Researcher: The target is a TetR/AcrR family transcriptional regulator C-terminal domain-containing protein: MKTKELLADSFRTLVLTVPFQKISIKMITDGAHVIRPTFYNYFQDKYEVIEFLFDRDIGSKVEVMIENDMEQEAIKLMFICFEKNKEYYRRLFEITGQNSFGEFFAHYCEKTFFCILSRHPMKKMPCDLITPQSLAHYNALLLIEILKLWLSSPKNVPAEKIFEAYQYIMRTPILDMIQYPEI

The starting design is a 64-residue minibinder: SEEKLQALFDEFDAVVAALGDYASRRRKTGSKKRKADLSRRISQAKARIIQLQDLRLAENIALQ

Co-folded model of the target and the binder:
């Protein structure tokens, strides 16, 4: 296993037991069995480690799948990967302040939906406010809110079930979800 | 089992990597024969990805 990956895996393990702000570079390098200066050969800070792990585990696969018109499978993969490391991601979403994971992930989702929308011609929209950028923004917000609901819930919902719920919400007008009483 | 879920994900990861490789090679080659072969491999990889996600669904539900 490469040194960069050993450092990143050490960091991931530490997030499970140590508050993010309390994780030192020395703790990371001790877990990877290297000296402290070695960290800076690979990463500028702890936030860059978060981004590396995200890209290795999720981002690179999603990119390949979108390039091959597998958008729904890529979104499902994201839920699956979050489930595989559910406590890690739950703790990442608790980080506050500048460079938070929440801000990184929001930007990632918006950029990803914009990429999806840009790959093929769009139908005519009903007004000029409905653009690839505004649609990407709104779809990213919905995905993020569903992910946050799932990660913070004490219920143990499988990744595939929450993905099915996401798909249902995306394709179903809210008023069609109501069972009107018979009169 | 957790072991079966990990095995399905490991194959999924390998198939996605293969898909990326086939797509890159298809873009780079000028050979019509190689493009056709890579297109078939791309289609097979895409089908396997879908199948692997369906298999994982069944196994993951069983662990509820």
């Amino acid at each position: 296993m490469k040194t960069k990956e050993l450092l990143a895996d050490s960091f991931r393990t530490l997030v499970l037991t140590v508050p993010f702000q309390k994780i030192s570079i020395k703790m990371i390098t001790d877990g990877a069995h290297v000296i402290r200066p070695t960290f800076y050969n690979y990463f500028q800070d702890k936030y860059e480690v978060i981004e590396f792990l995200f890209d290795r585990d999720i981002g690179s696969k999603v990119e390949v799948m979108i390039e091959n018109d597998m958008e729904q499978e890529a979104i499902k993969l994201m839920f699956i990967c979050f489930e595989k490391n559910k406590e890690y991601y739950r703790r990442l979403f608790e980080i506050t302040g500048q460079n938070s994971f929440g801000e990184f992930f929001a930007h990632y989702c918006e950029k990803t939906f914009f990429c999806i929308l840009s790959r093929h011609p769009m139908k005519k929209m009903p007004c000029d406010l409905i653009t690839p950028q505004s649609l990407a923004h709104y779809n990213a917000l919905l995905l993020i809110e569903i992910l946050k609901l799932w990660l913070s819930s004490p219920k143990n919902v499988p990744a595939e079930k929450i993905f099915e719920a996401y798909q249902y919400i995306m394709r179903t007008p809210i008023l069609d979800m109501i069972q009107y009483p018979e009169i | 089992s957790e072991e079966k879920l990990q095995a399905l994900f490991d194959e999924f990861d390998a198939v996605v990597a293969a898909l990326g490789d086939y797509a890159s090679r298809r873009r780079k080659t000028g050979s019509k024969k190689r493009k056709a072969d890579l297109s078939r491999r791309i289609s097979q990889a895409k089908a396997r990805i879908i199948q692997l996600q369906d298999l994982r669904l069944a196994e993951n539900i069983a662990l509820q």

Where do they meet?

Modeller: Two binder helices cover a hydrophobic patch formed by target Val64, Met65, Met70, Leu77 and Ile80, bordered by lysines and glutamates. All structures and binding outcomes here are computed, not measured.

Researcher: Binder Asp54, in helix 2, grazes target Lys76. What does Asp54Glu do to binding?

Modeller: Predicted binding is essentially unaltered, so Asp54 stays. Glutamate keeps the charge, but its extra reach finds no steady partner.

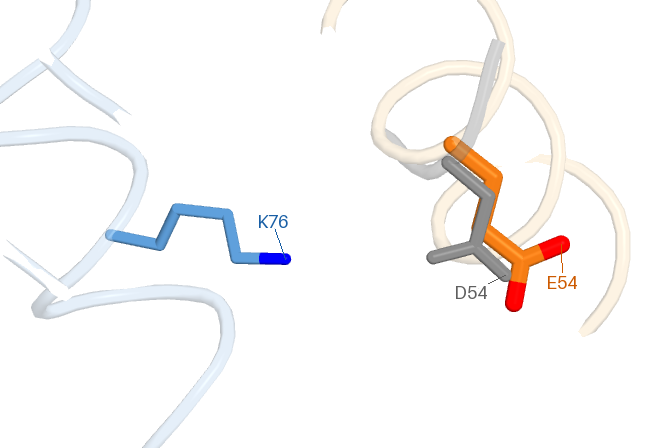
Asp54Glu beside target Lys76, with the old side chain gray, the new one orange and target residues blue. These views use one predicted model apiece and draw its polar contacts as dashes; the discussion ignores those that don't recur across predictions.

Researcher: Binder Leu57, in helix 2, rests against target Glu160. Is Leu57Phe worse than the running best?

Modeller: No, it's predicted to be better, and it carries forward. The ring contacts target Glu160, Lys161 and Glu164, while binder Ile61 gains target Pro158 and Lys161. The broader side chain probably covers more surface.

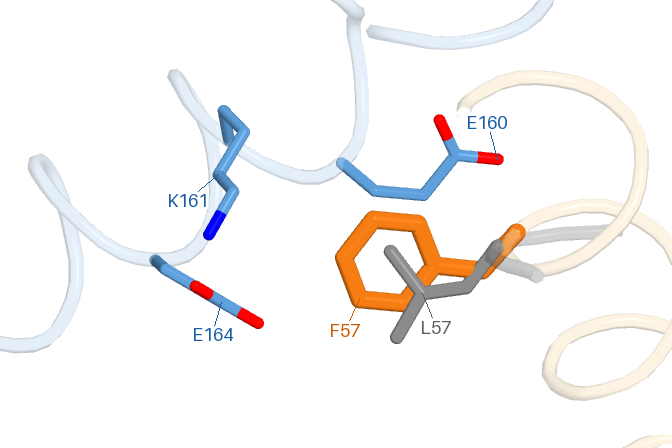
Leu57Phe with target Glu160, Lys161 and Glu164.

Researcher: Binder Asp13, in helix 1, forms a salt bridge with target Lys61. Could Asp13Ile boost binding?

Modeller: No, it reduces predicted binding. Isoleucine still touches Lys61 but cannot pair with its charge, which probably explains the drop. Binder Phe9 also loses target Leu77.

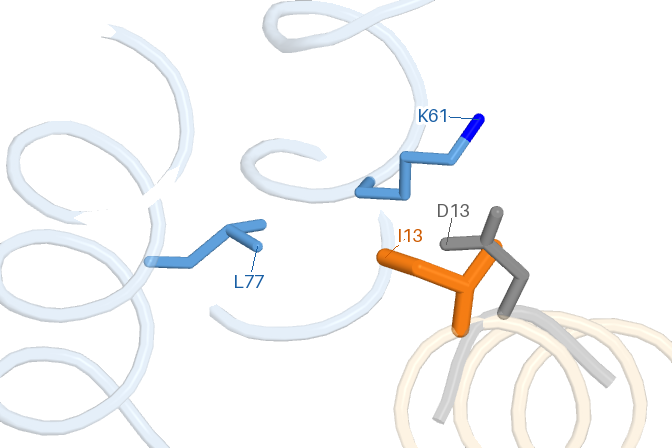
Asp13Ile with target Lys61 and Leu77.

Researcher: Binder Leu19, in helix 1, lies against target Val64 and Asn68. Would you expect Leu19Val to help?

Modeller: No, I'd expect it to hinder engagement. Valine touches the same residues, so the contacts don't explain the loss. Its shorter side chain may fit less snugly.

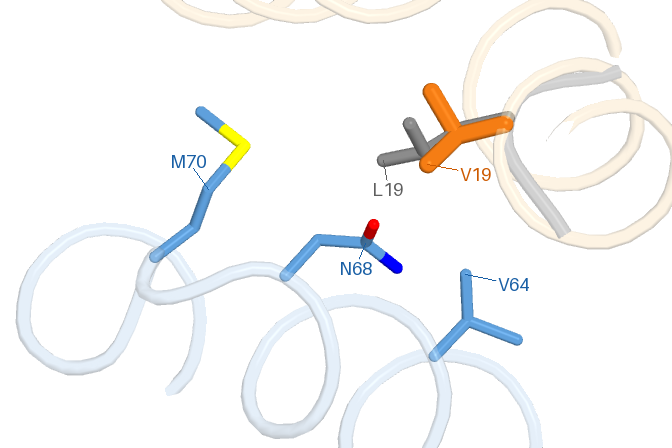
Leu19Val with target Val64, Asn68 and Met70.

Researcher: Binder Phe9, in helix 1, contacts target Leu77, Ile80, Cys81 and Lys84. I'm considering ordering Phe9Val. Does it bind better or worse?

Modeller: Neither, the prediction is about the same, so Phe9 stays. Valine keeps only Lys84, and binder Gln6 loses its hydrogen bond to that lysine. Other shifts may compensate, including a new salt bridge from binder Asp54 to target Lys76.

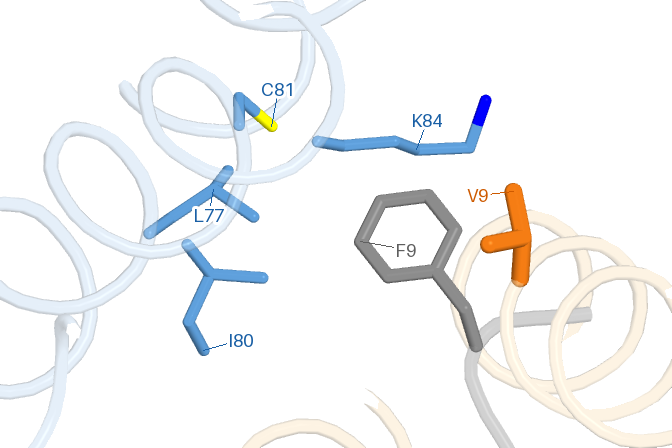
Phe9Val with target Leu77, Ile80, Cys81 and Lys84.

Researcher: The binder's terminal Gln64 hydrogen-bonds to target Asn156 and touches Pro158. How would you characterise Gln64Thr?

Modeller: Modelled binding hardly changes, and Gln64 remains. Threonine keeps the proline contact without the hydrogen bond, suggesting that bond contributes little.

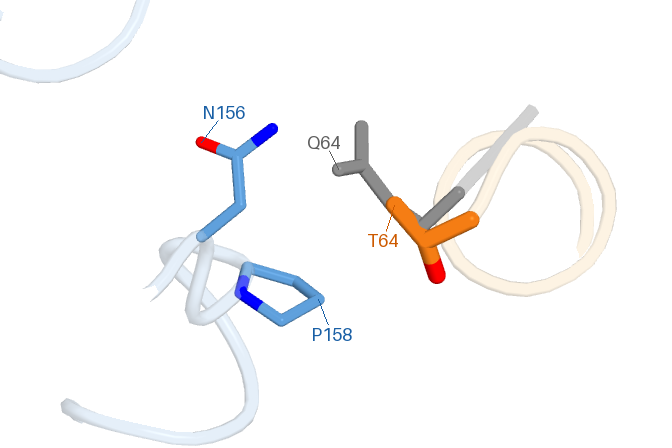
Gln64Thr with target Asn156 and Pro158.

Researcher: Binder Ala23, in helix 1, only brushes target Asn68. Is Ala23Ile worse than the running best?

Modeller: Yes, it's predicted to be far worse. Isoleucine sits against Asn68, while binder Val16 loses target Met65. The added bulk may nudge the helix out of position.

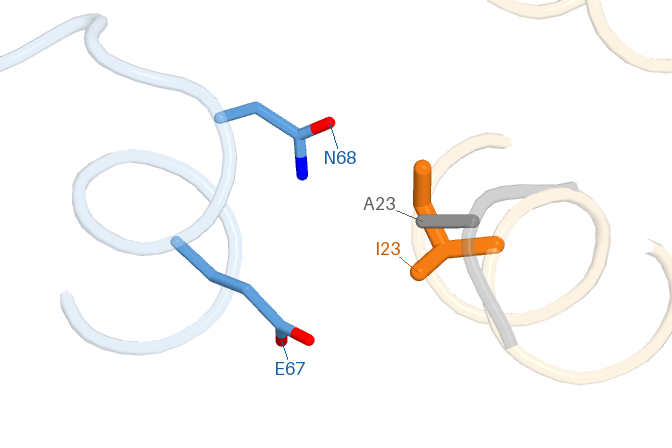
Ala23Ile with target Glu67 and Asn68.

Researcher: Binder Phe12, in helix 1, covers target Met65 and Leu77. Could Phe12Leu strengthen binding?

Modeller: No, predicted binding stays level, so Phe12 is retained. Leucine keeps only Leu77, and packing is also lost between binder Phe9 and target Leu77, and binder Asp13 and target Lys61. The contacts don't explain why this is tolerated.

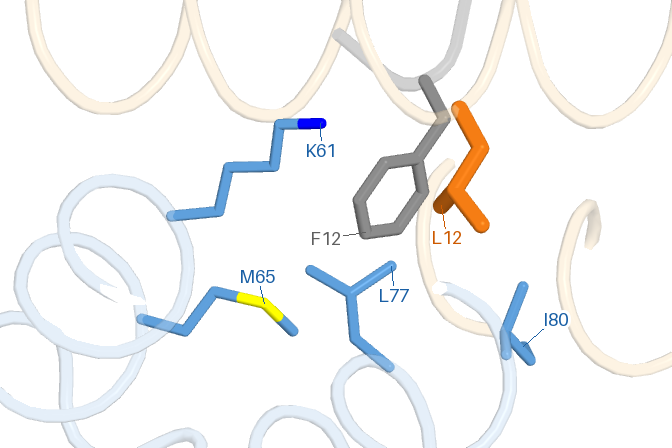
Phe12Leu with target Lys61, Met65, Leu77 and Ile80.

Researcher: Binder Lys46, in helix 2, hydrogen-bonds to the backbone of target Asn68 and lies along Met70. Should Lys46Gly help engagement?

Modeller: No, it's expected to hinder it severely. Glycine loses the hydrogen bond and scarcely reaches Met70. Those losses probably matter, and glycine's flexibility may also destabilise the helix.

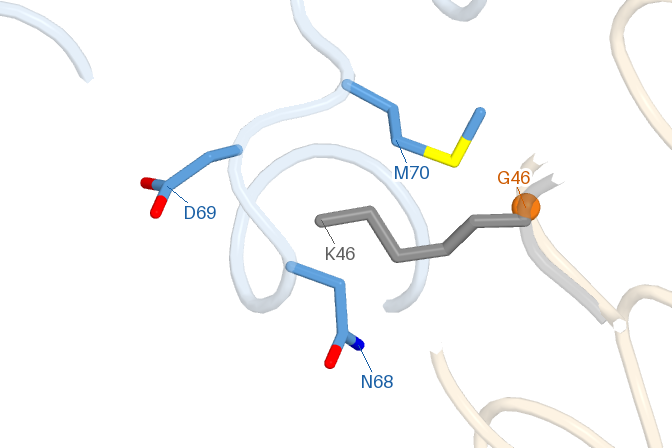
Lys46Gly with target Asn68, Asp69 and Met70.

Researcher: Binder Asp21, in helix 1, has no lasting contact with the target. If I order Asp21Ser, should I expect better or worse binding?

Modeller: Neither, it's predicted to be about the same, and Asp21 stays. Serine makes no stable contact either, as fits a position outside the interface.

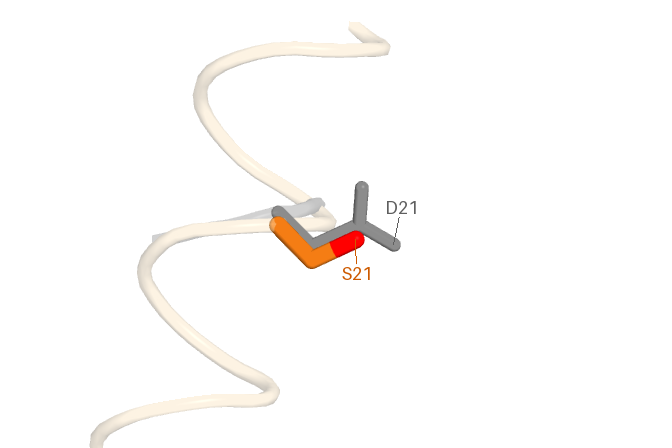
Asp21Ser, with no target residue close enough to be drawn.

Researcher: Back to binder Leu19, against target Val64 and Asn68. What is the effect of Leu19Glu?

Modeller: Predicted binding suffers greatly. This design can't be placed reliably on the target, so its contacts are unknown. Burying a charge beside Val64 is probably costly, and together with the valine result, this suggests a need for both hydrophobicity and reach.

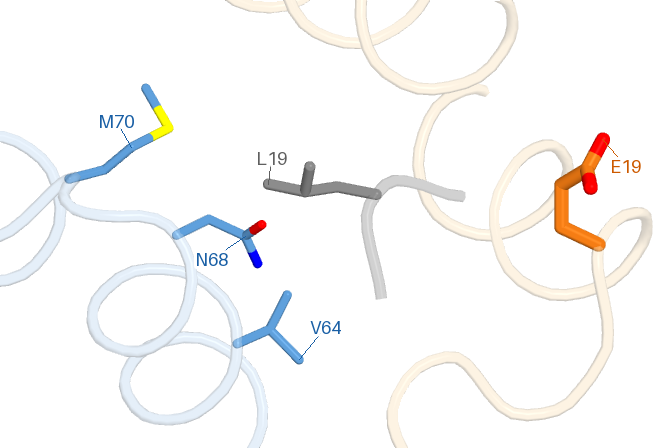
Leu19Glu laid onto the earlier design's pose, with target Val64, Asn68 and Met70.

Researcher: Binder Gln53, in helix 2, touches target Glu73 and Lys76 and hydrogen-bonds to the Glu73 backbone. Does Gln53Asn bind worse than the running best?

Modeller: No, it's predicted to bind better and becomes the running best. Asparagine bonds to both backbone and side chain of target Glu73 and touches Lys76 and Ile80. Binder Asp54 gains a salt bridge to target Lys76, which binder Phe57 now also reaches. The shorter amide may seat the helix more closely, outweighing reduced packing by binder Phe9 and a lost salt bridge between binder Arg56 and target Glu83.

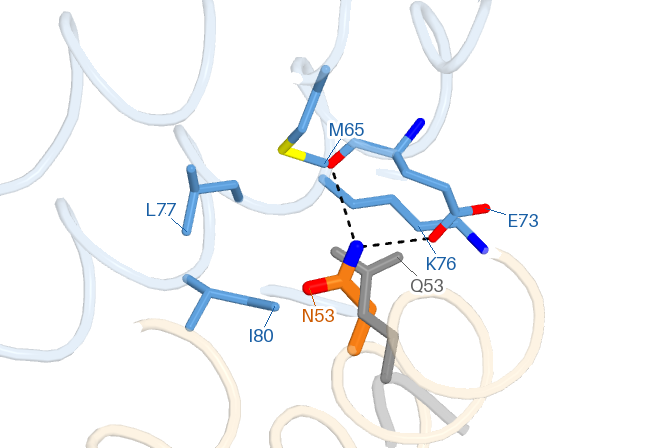
Gln53Asn with target Glu73, Lys76, Ile80 and their neighbours.

Researcher: Binder Asn53 now has those hydrogen bonds to target Glu73. Could Asn53Leu boost binding?

Modeller: No, computed binding falls. Leucine contacts target Glu73, Lys76 and Leu77, but its side chain cannot hydrogen-bond. Although binder Arg56 regains its salt bridge, the polar contacts at position 53 seem more valuable.

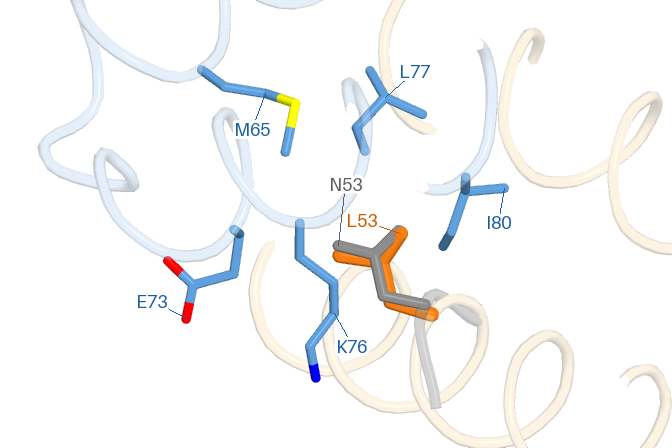
Asn53Leu with target Glu73, Lys76, Leu77 and their neighbours.

Researcher: In the running best, binder Gln64 hydrogen-bonds to target Glu83 and Asn156. Would Gln64Arg help engagement?

Modeller: No, modelled engagement seems unaffected, so Gln64 stays. Arginine only skims those residues. As with threonine, the end of the chain appears tolerant.

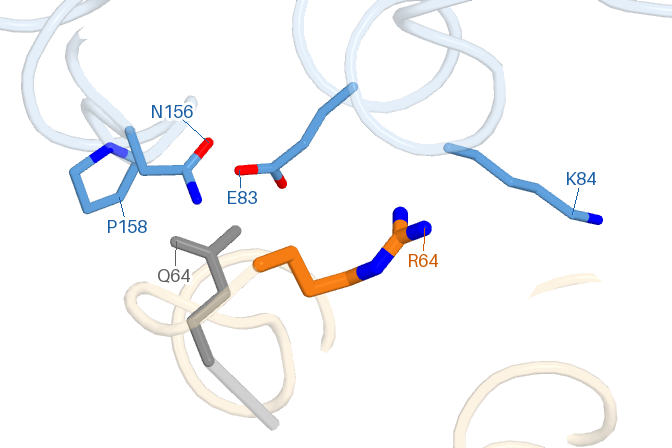
Gln64Arg with target Glu83, Lys84, Asn156 and Pro158.

Researcher: Binder Phe57 now nestles among target Lys76, Ile80, Ala159, Glu160 and Phe163. Before I order Phe57Lys, is it better or worse?

Modeller: Worse; predicted binding drops. Lysine touches target Glu160 and forms a salt bridge with Glu164, but the ring's other contacts disappear, as do binder Asn53's hydrogen bonds. A charge pair apparently can't replace that packing.

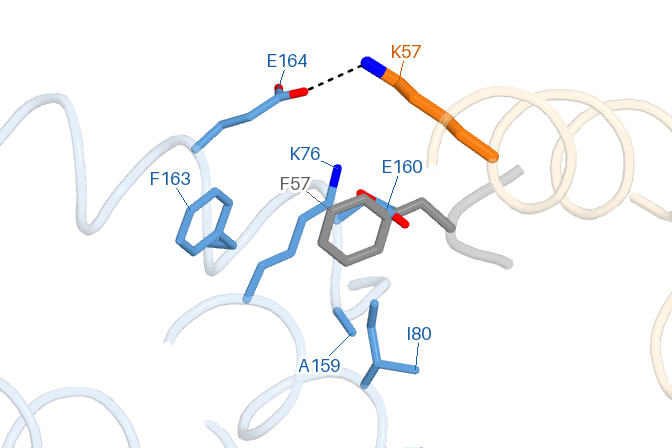
Phe57Lys with target Lys76, Ile80, Ala159, Glu160, Phe163 and Glu164.

Researcher: Binder Asn60, in helix 2, touches and hydrogen-bonds to target Glu83. How does Asn60Gln affect binding?

Modeller: Predicted binding improves, and the substitution is kept. Glutamine hydrogen-bonds to the backbone of target Ile80 and rests against Ile80 and Glu83. Its extra methylene probably supplies the necessary reach.

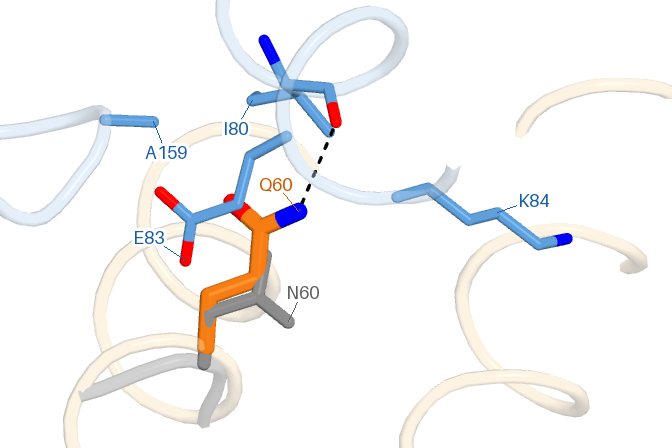
Asn60Gln with target Ile80, Glu83, Lys84 and Ala159.

Researcher: Binder Phe57 still sits among target Lys76, Ile80, Ala159, Glu160 and Phe163. Is Phe57Glu worse than the running best?

Modeller: Yes, it's predicted to be worse. Glutamate keeps only the Glu160 contact and brings negative charge close to target Glu160 and Glu164. Repulsion may contribute, but since lysine also does worse here, losing the ring is the likely common cause.

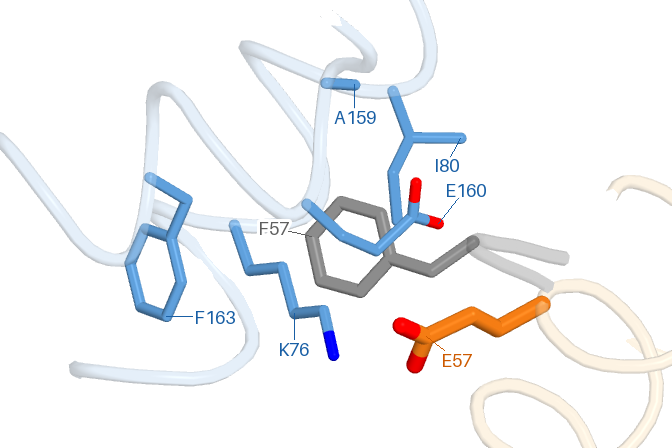
Phe57Glu with target Lys76, Ile80, Ala159, Glu160 and Phe163.

Researcher: Which design is best overall?

Modeller: Leu57Phe + Gln53Asn + Asn60Gln, which has a confidently modelled interface and is predicted to bind far better than the start: SEEKLQALFDEFDAVVAALGDYASRRRKTGSKKRKADLSRRISQAKARIIQLNDLRFAEQIALQ

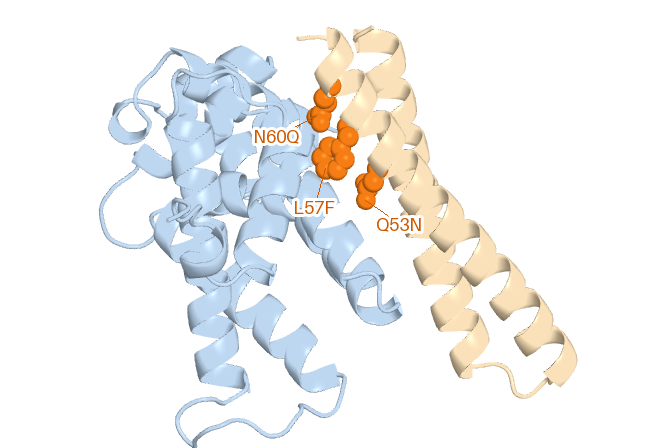
The final complex, with the target pale blue, the binder pale orange and side chains that differ from the start as orange spheres.

Researcher: What does this target want from a binder?

Modeller: On binder helix 2, the predictions favour an aromatic ring at 57, against target Ile80, Ala159 and Phe163, and amides of particular lengths: asparagine at 53 for target Glu73, and glutamine at 60 for the backbone of target Ile80. They also favour keeping binder Lys46, though it is compared only with glycine.

On helix 1, they favour aspartate at 13 opposite target Lys61, leucine at 19 against target Val64, and a small residue at 23. Binder positions 9 and 12 each tolerate a smaller hydrophobic side chain, while 21, 54 and 64 seem indifferent to the substitutions tried.

The predictions argue most strongly against glutamate at binder position 19, bulk at 23 and glycine at 46. They also discourage shortening 19, swapping the polar groups at 13 or 53 for hydrocarbon, and placing either charge at 57.